A surface crowded with lysine and arginine poses an awkward chemical problem. Their long, flexible side chains end in positive charges that are well solvated by water, and here they lie among leucines and a methionine on a largely helical site. The target is small ribosomal subunit protein bS20 from Candidatus Jorgensenbacteria, and the binder is a nanobody. All structures and binding effects described here are predicted, not measured.

Target sequence: MPRTKTAKKALRQNVRRRKQNLGRKKQLRDALKTYRAALAAGKKDEARAALPRVYQTLDKLAKVHILKRGKAKRMKSRMAKKINPR

Starting nanobody: QVQLQESGGGLVQPGGSLRLSCAASGLTSSTLYMGWFRQAPGKEREFVAMIDLDIDLTDYADSVKGRFTISRDNGKNTVYLQMDSLKPEDTAVYYCAALTGPSGKPSRPESYDSWGQGTQVTVSS

Modelled complex:
């Protein structure tokens, strides 16, 4: 027989998880905005400085299965190539 | 010169479903987002959904979460809005839009620089 306590606990966990995932998506969008703005301005040193935060947020989304791990890896590689001199 | 053409609008009963399509041409690597907006009579244009074209990350207005899904075709410049569990308050002209460049917020209509002509969605019994 299912129990009321178990159902209430599952509901609370779902609400918390949804809030955390929204925050993680926002963190990635903010980090990407910084990187993309620096790159578009030709400021490669600033774009490079923004990469660690972008990588951190990409890895977090892959860990919680919002992004596939392979997609996160390919995105990191593509972004690093855009700031290499040649 | 991004050009956008919506299709798939129509009349549907409450609880029904529609799928909107947005065919795009002239997209470049500088086109970062595509989104859906809607405007009901007498109201301002409001955000519905967006997708980041590089990473396929999506976001939605709270009023449509769980009912609407934005997606895109693999290898095509077409974006879709699947609308399920439609309500009369979803009645509006739906616009597809594209945002070029790193400036602007993808949930704000003023950030978008290319727009389609709109497609009417009417939810009525």
């Amino acid at each position: 027989m299912p129990r009321t306590k178990t159902a209430k606990k599952a509901l609370r966990q779902n609400v918390r998880r949804r809030k955390q995932n929204l925050g993680r998506k926002k963190q990635l969008r903010d980090a990407l905005k910084t990187y993309r703005a620096a790159l578009a301005a030709g400021k490669k040193d600033e774009a490079r400085a923004a990469l660690p935060r972008v990588y951190q947020t990409l890895d977090k989304l892959a860990k919680v299965h919002i992004l596939k791990r392979g997609k996160a890896k390919r995105m990191k590689s593509r972004m690093a190539k855009k700031i290499n001199p040649r | 010169q991004v050009q956008l053409q919506e299709s798939g609008g129509g009349l549907v009963q409450p609880g029904g479903s529609l799928r909107l399509s947005c065919a795009a041409s002239g997209l470049t690597s500088s086109t970062l987002y595509m989104g859906w907006f809607r405007q009901a009579p007498g109201k301002e244009r409001e955000f519905v959904a967006m997708i980041d074209l590089d990473i396929d990350l999506t976001d939605y207005a709270d009023s449509v979460k769980g009912r609407f899904t934005i997606s895109r075709d693999n290898g095509k410049n077409t974006v879709y809005l699947q609308m399920d569990s439609l309500k009369p308050e979803d009645t509006a002209v739906y616009y597809c839009a594209a945002l070029t460049g790193p400036s602007g917020k993808p949930s704000r209509p003023e950030s978008y620089d290319s727009w389609g002509q709109g497609t009417q969605v009417t939810v009525s019994s």

Residues are numbered sequentially along each chain, without an antibody numbering scheme. The nanobody's binding loops are CDR1, CDR2 and CDR3, with CDR2 supplying most of the initial interface. Each candidate is made from the template, meaning the best design so far.

The first candidate carries L32Y in CDR1, where the binder's leucine rests against target R36. Computed binding goes up, and this becomes the template. The tyrosine lies against the same arginine, so the gain probably reflects a better contact with that partner: a flat aromatic ring suits arginine's flat, positively charged guanidinium group.

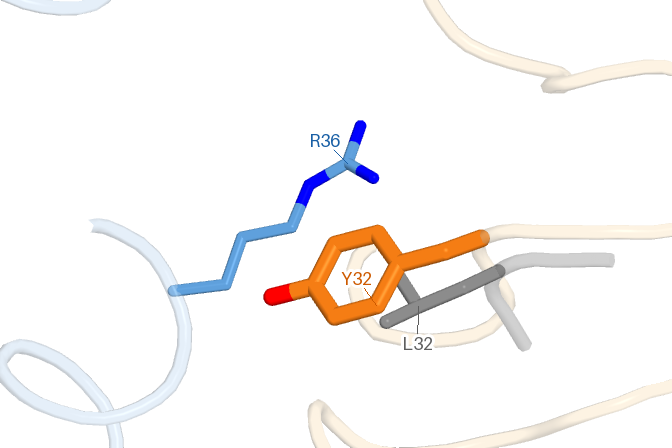
L32Y beside target R36, with the old side chain in gray, the new one in orange and the target in blue. In every panel, a dashed line is a polar contact in that particular model; only those that persist from model to model count as bonds in the text.

L57I/T58W alters two CDR2 residues that meet target K25, the leucine by packing and the threonine through a backbone hydrogen bond. Computed binding is essentially unchanged, and the template stays. I57 touches target L67 as well as K25, while W58 keeps the hydrogen bond. A bond made through the backbone can survive a very different side chain, which may explain the tolerance.

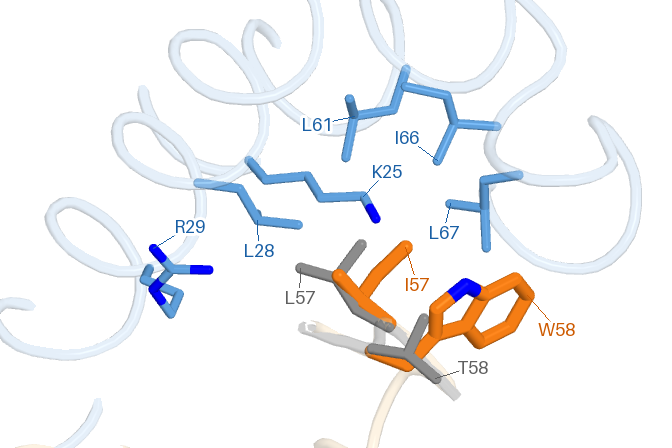
L57I/T58W among target K25, L28, R29, L61, I66 and L67.

S29P/D52E/K105R spans all three loops. Binder D52 forms a salt bridge with target R36, whereas S29 and K105 have no lasting contact. The candidate comes out far ahead in the prediction, and all three mutations enter the template. E52 keeps the bridge, and P29 and R105 still have no steady partner. Binder Y33 gains packing against target R29, while binder I55 trades target L28 for L67 and gains a backbone hydrogen bond to K71. Glutamate's extra reach may let the loop settle better, but its share cannot be separated from the others'.

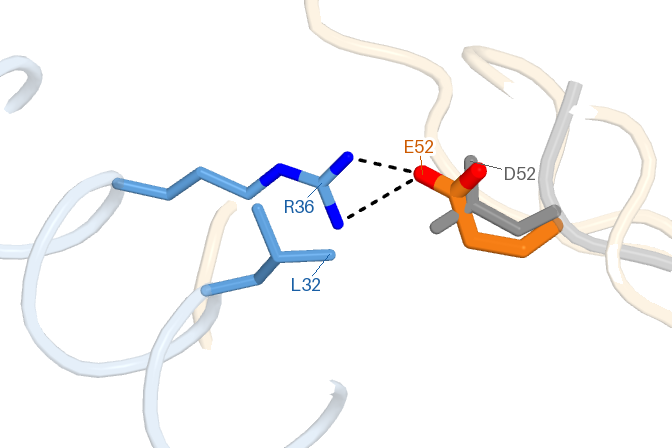
D52E with target L32 and R36.

Y32L/E52D/T58P reverts two binder residues that contact target R36 and replaces the threonine whose backbone bonds to target K25. Computed binding goes down sharply. Both reverted residues still meet R36, but P58 only grazes target K25 and R29. Binder Y33 also loses target R29, and binder I55 loses target L67. Proline restricts backbone geometry and may cost the hydrogen bond, on top of whatever the reversions give up.

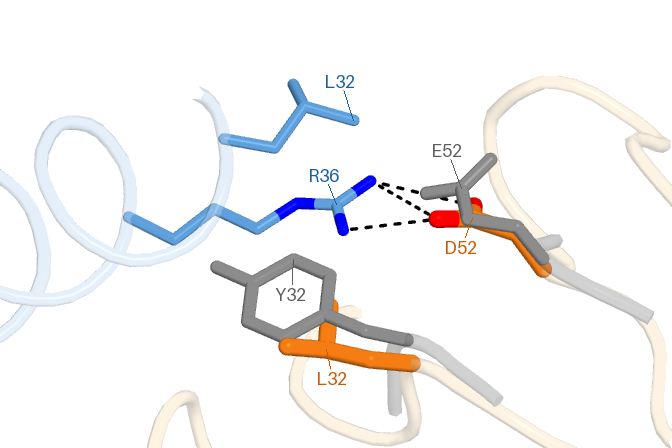
Y32L/E52D on the binder, beside the target's L32 and R36.

In L57Y/P106L, the leucine being replaced lies against target K25, and the CDR3 proline just brushes target R29. This pair comes out far behind in the prediction. Y57 reaches target L28, L67 and M75, L106 remains marginal, and the nanobody shifts. Binder Y33 and M50 lose their packing on target R29, while binder D54 leaves target M75 and gains K82. The new contacts apparently do not repay the rearrangement.

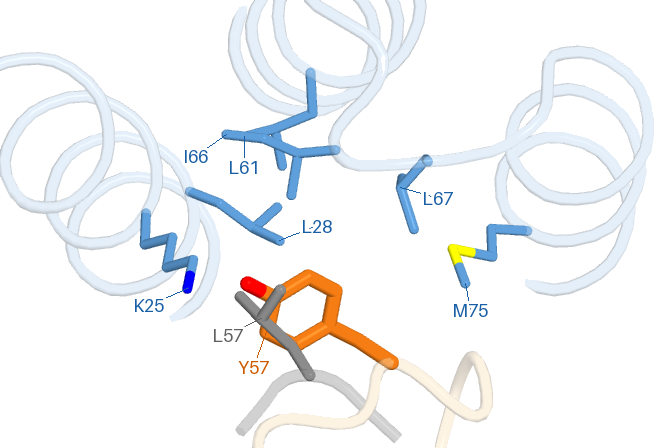
L57Y among target K25, L28, L61, I66, L67 and M75.

Next is I55Y/D59S. Binder I55 nestles against target L67, K71 and M75, and D59 makes a salt bridge with target R29. Computed binding goes down steeply, and the nanobody can no longer be placed reliably on the target. That leaves no new contacts to interpret, although crowding by tyrosine and loss of the charge pair are both plausible causes.

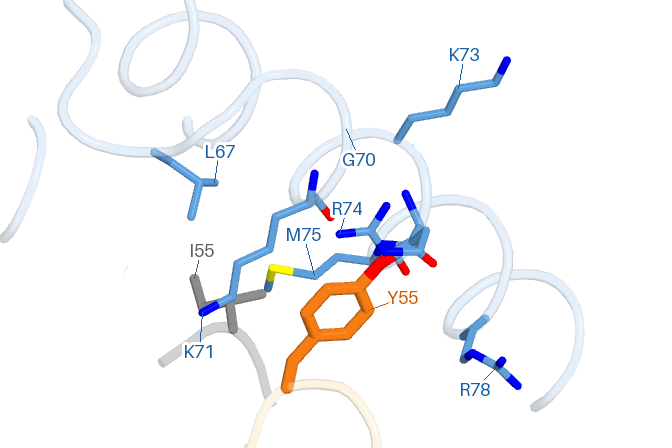
I55Y with nearby target residues, including L67, K71, M75 and R78.

P106Y changes only the proline at the fringe of target R29. The prediction puts it far behind the template. Y106 packs against that arginine and hydrogen-bonds to it, but binder Y33 and M50 lose their hold on it, and binder T58 loses its bond to target K25. The tyrosine seems to compete for a partner already in use, so an attractive new contact can be a net loss.

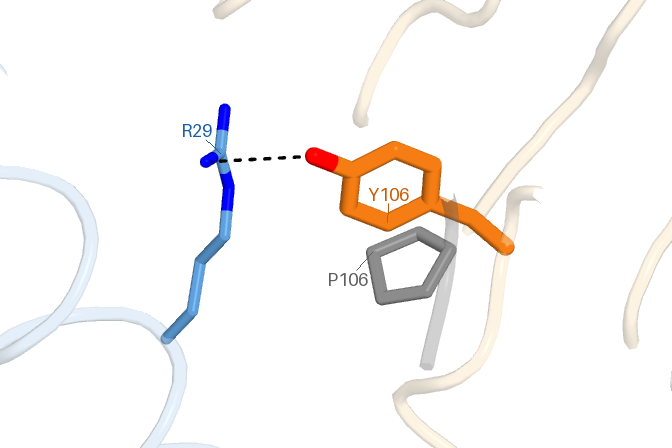
P106Y next to target R29.

E52W/D54L puts hydrophobic residues in place of two acids that pair with target R36. Binder D54 also touches target M75 and has a backbone hydrogen bond with R78. Computed binding goes far down, with no dependable bound arrangement. The likely cost is leaving R36 without its countercharges, though tryptophan's bulk could contribute.

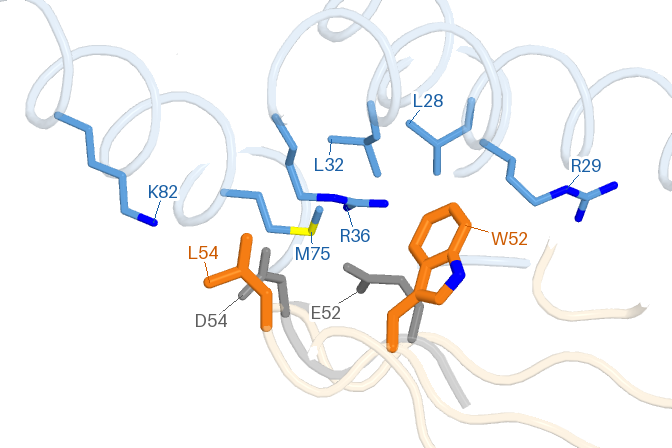
E52W/D54L with target L28, R29, L32, R36, M75 and K82.

E52W/I55Y/L57W brings aromatic rings to CDR2, at the bridge to target R36, the contact with target L67, K71 and M75, and the contact with target K25, respectively. The candidate comes out far behind in the prediction. Its position on the target is uncertain, perhaps because the loop gains so much volume while losing a charge.

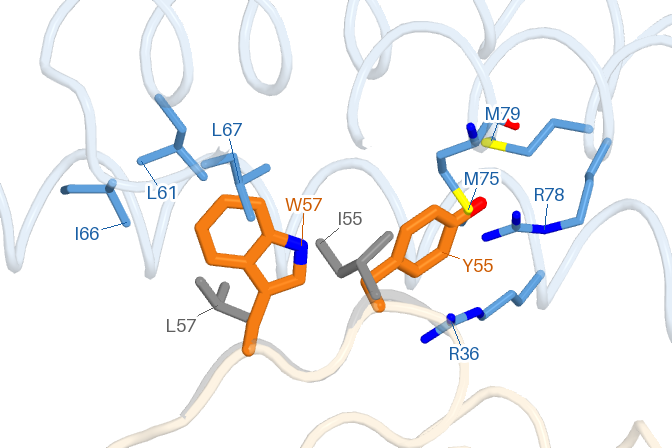
I55Y/L57W laid onto the template's pose, near target residues including L61, L67, M75 and M79.

I55L/S111D swaps the isoleucine against target L67, K71 and M75 for its isomer, and changes a CDR3 serine with no steady partner. Computed binding goes up, and both mutations join the template. L55 keeps the earlier contacts and also reaches target L58, while binder L57 moves from target K25 to L67. Leucine branches farther from the backbone and may fit this hydrophobic patch better. D111 makes no lasting contact, but its charge could help at a distance from so basic a target, so the credit remains open.

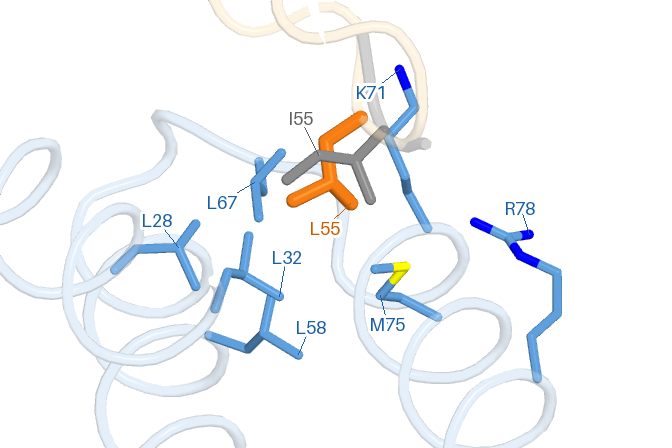
I55L among target L28, L32, L58, L67, K71, M75 and R78.

L55G/L57F changes both binder leucines that now meet the patch around target L67. Computed binding goes down by a wide margin, and no trustworthy complex emerges. Glycine removes the side chain that occupies the patch and makes the loop more flexible, which a nearby phenylalanine presumably cannot offset.

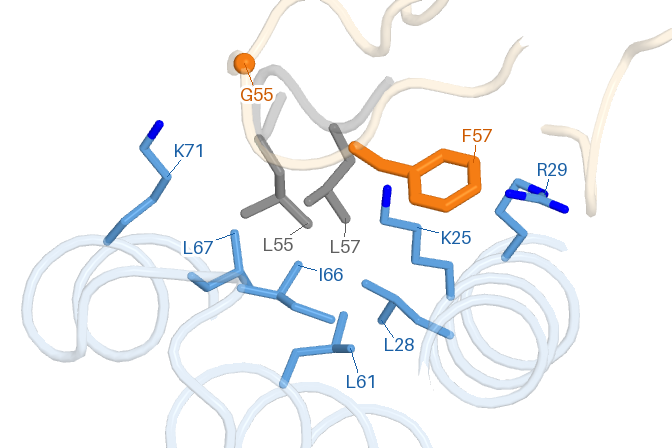
L55G/L57F laid onto the template's pose, with target residues including K25, L28, L67 and K71.

Y32L, on its own, restores the starting leucine where the binder's tyrosine leans on target R36. It comes out far behind in the prediction, without a reliable placement. This supports a role for the ring. Since leucine does allow a defined complex in the starting design, its effect also appears to depend on the rest of the sequence.

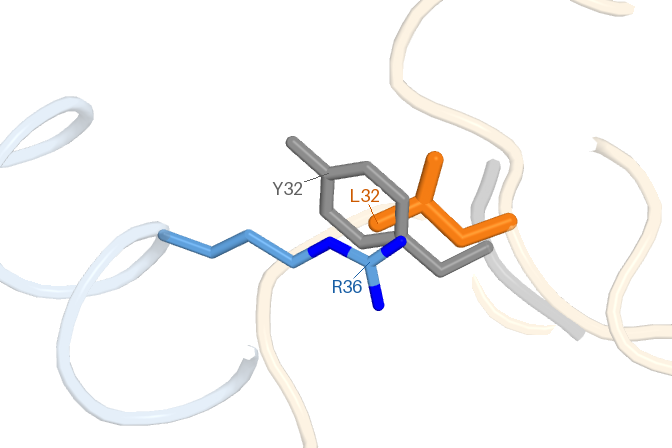
Y32L laid onto the template's pose beside target R36.

Y32R/G104P/P106A replaces the same tyrosine, along with a CDR3 glycine that has no steady contact and the proline skimming target R29. Computed binding goes down heavily, and the binding geometry is unresolved. Arginine could repel target R36, while moving a proline could reshape CDR3. This candidate cannot distinguish the two.

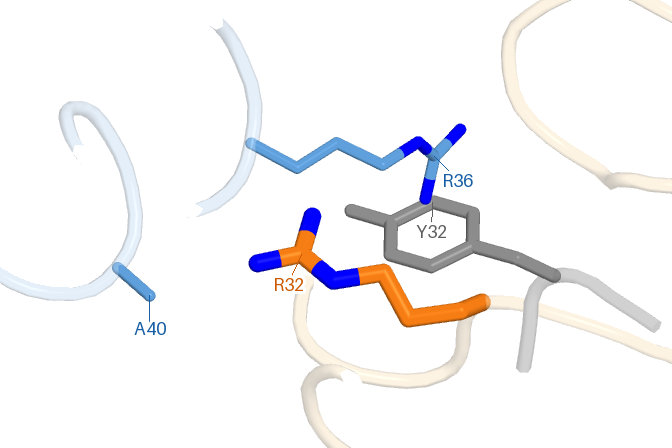
Y32R with target R36 and A40.

T58H/P102F involves the threonine bonded through its backbone to target K25 and the CDR3 proline seated on target R36, A37 and A40. In the prediction it falls far behind, with no convincing fit to the target. Because binder position 58 accepts tryptophan in an earlier candidate, suspicion falls on F102, which may be too large to lie so close to the helix. Neither mutation is tested alone, however.

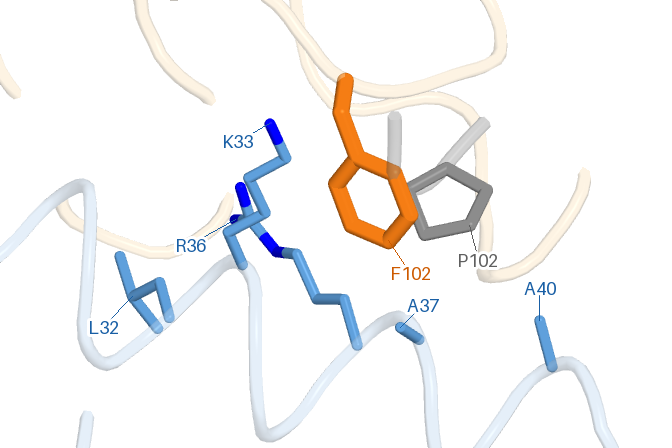
P102F against target L32, K33, R36, A37 and A40.

D54H singles out the aspartate that bridges to target R36 and also contacts M75 and R78. Computed binding goes down greatly, and the complex becomes ill-defined. Histidine is bulkier and mostly neutral, so the result suggests that this arginine-rich spot favors a compact negative group.

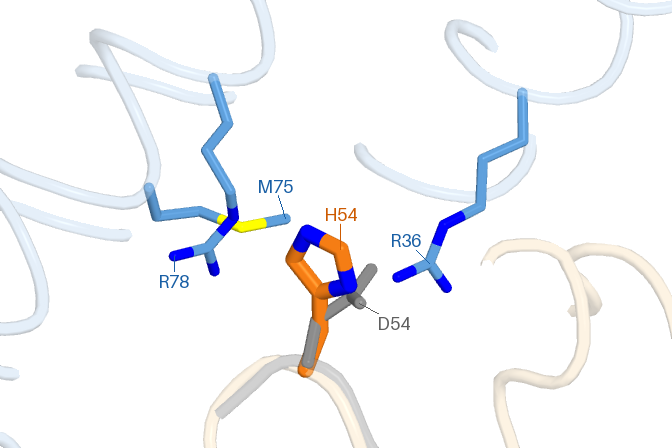
D54H laid onto the template's pose, with target R36, M75 and R78.

D54E/P102V lengthens that same acid and replaces the proline lying on target R36, A37 and A40. The candidate comes out behind in the prediction. E54 retains the aspartate's contacts and adds a salt bridge to target K82, while V102 touches R36 and A37 but misses A40. Lost packing or lost proline rigidity may outweigh the added bridge, or the longer acid may itself fit less well.

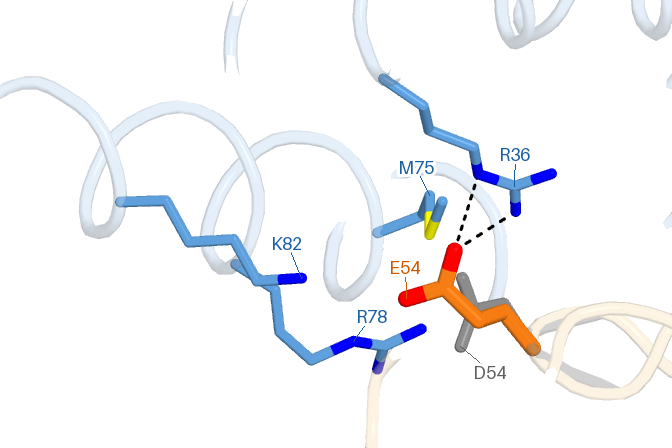
D54E with target R36, M75, R78 and K82.

Y32L/E52D/L55I restores starting residues at two positions facing target R36 and one in the hydrophobic patch. Computed binding goes a long way down. Binder L32 and D52 still contact R36, but I55 packs only against target M75, keeping its backbone bond to K71. Binder Y33 and M50 come away from target R29. Since P29, R105 and D111 all remain in the binder, those peripheral changes appear insufficient to sustain the gains.

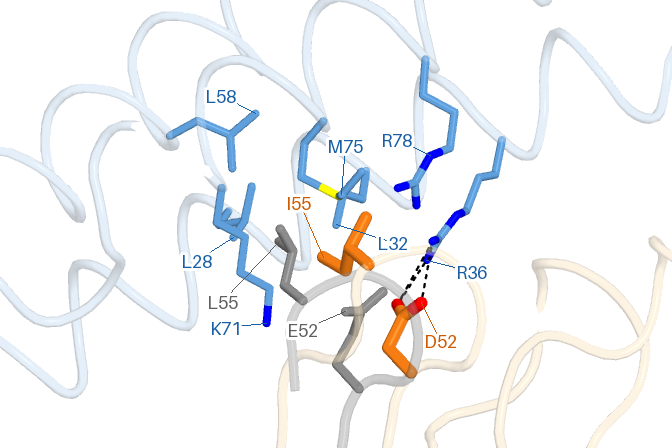
E52D/L55I with target L28, L32, R36, L58, K71, M75 and R78.

E52S exchanges the glutamate paired with target R36 for a short, neutral side chain. The prediction leaves it far behind, with no settled binding position. Serine has neither the charge nor the reach of glutamate, which points to the salt bridge as an important anchor.

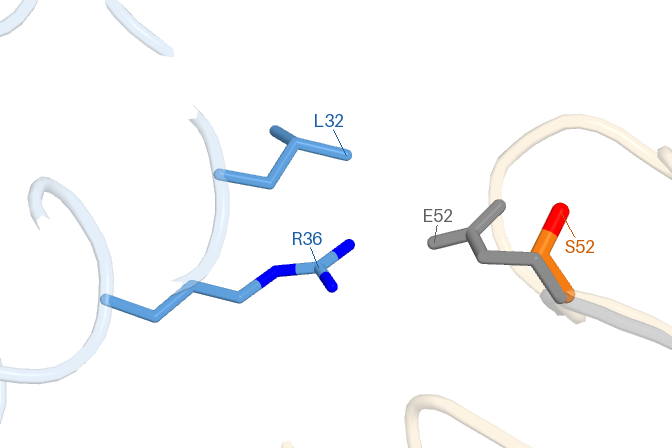
E52S laid onto the template's pose near target L32 and R36.

Y32K places lysine where the binder's ring meets target R36. Computed binding goes down markedly, and no reliable complex is found. Charge repulsion may contribute, but neutral leucine also fares poorly here, so loss of the tyrosine ring is the explanation that fits every replacement.

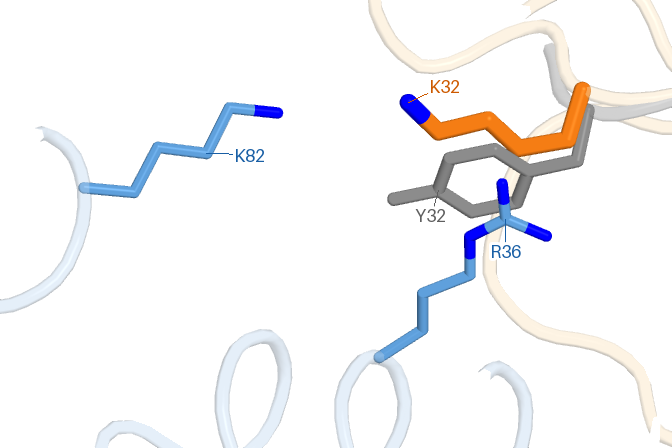
Y32K with target R36 and K82.

The best design overall is the template established by I55L/S111D. It carries S29P/L32Y/D52E/I55L/K105R/S111D relative to the starting nanobody, comes out far ahead of it in the prediction, and has a confidently modelled interface.

Final nanobody: QVQLQESGGGLVQPGGSLRLSCAASGLTPSTYYMGWFRQAPGKEREFVAMIELDLDLTDYADSVKGRFTISRDNGKNTVYLQMDSLKPEDTAVYYCAALTGPSGRPSRPEDYDSWGQGTQVTVSS

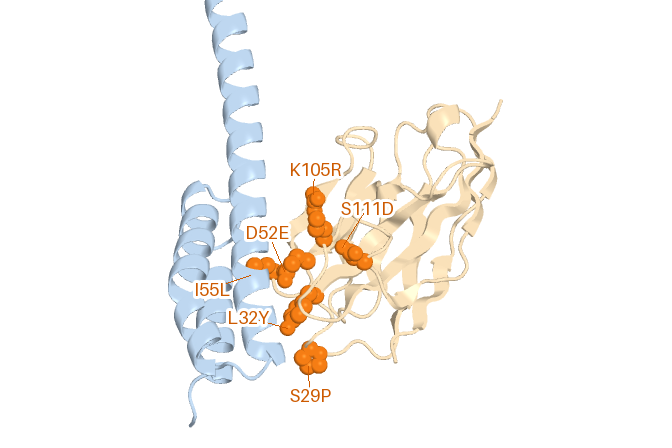
The whole final complex, with the target in pale blue, the binder in pale orange and side chains that differ from the start as orange spheres.

The predictions favor a binder that surrounds target R36 with an aromatic ring at position 32, acids at 52 and 54, and a compact proline at 102. The best combination seen uses Y32, E52 and D54. Beside this cluster, they favor medium-sized aliphatic side chains, with binder L55 against target L58, L67, K71 and M75, and binder L57 against L67. Binder D56 and D59 pair with target K71 and R29, although D56 is never varied and D59 never alone. Position 58 seems to need mainly a backbone that can bond to target K25.

The changes to avoid, by these predictions, are neutralizing the acids around target R36 and replacing binder Y32 with leucine or a positive residue. Combined mutations also argue against glycine at binder position 55, proline at 58, and large rings at 55, 57 or 102. At 106, the predictions favor keeping proline, which leaves target R29 free to pack against binder Y33 and M50.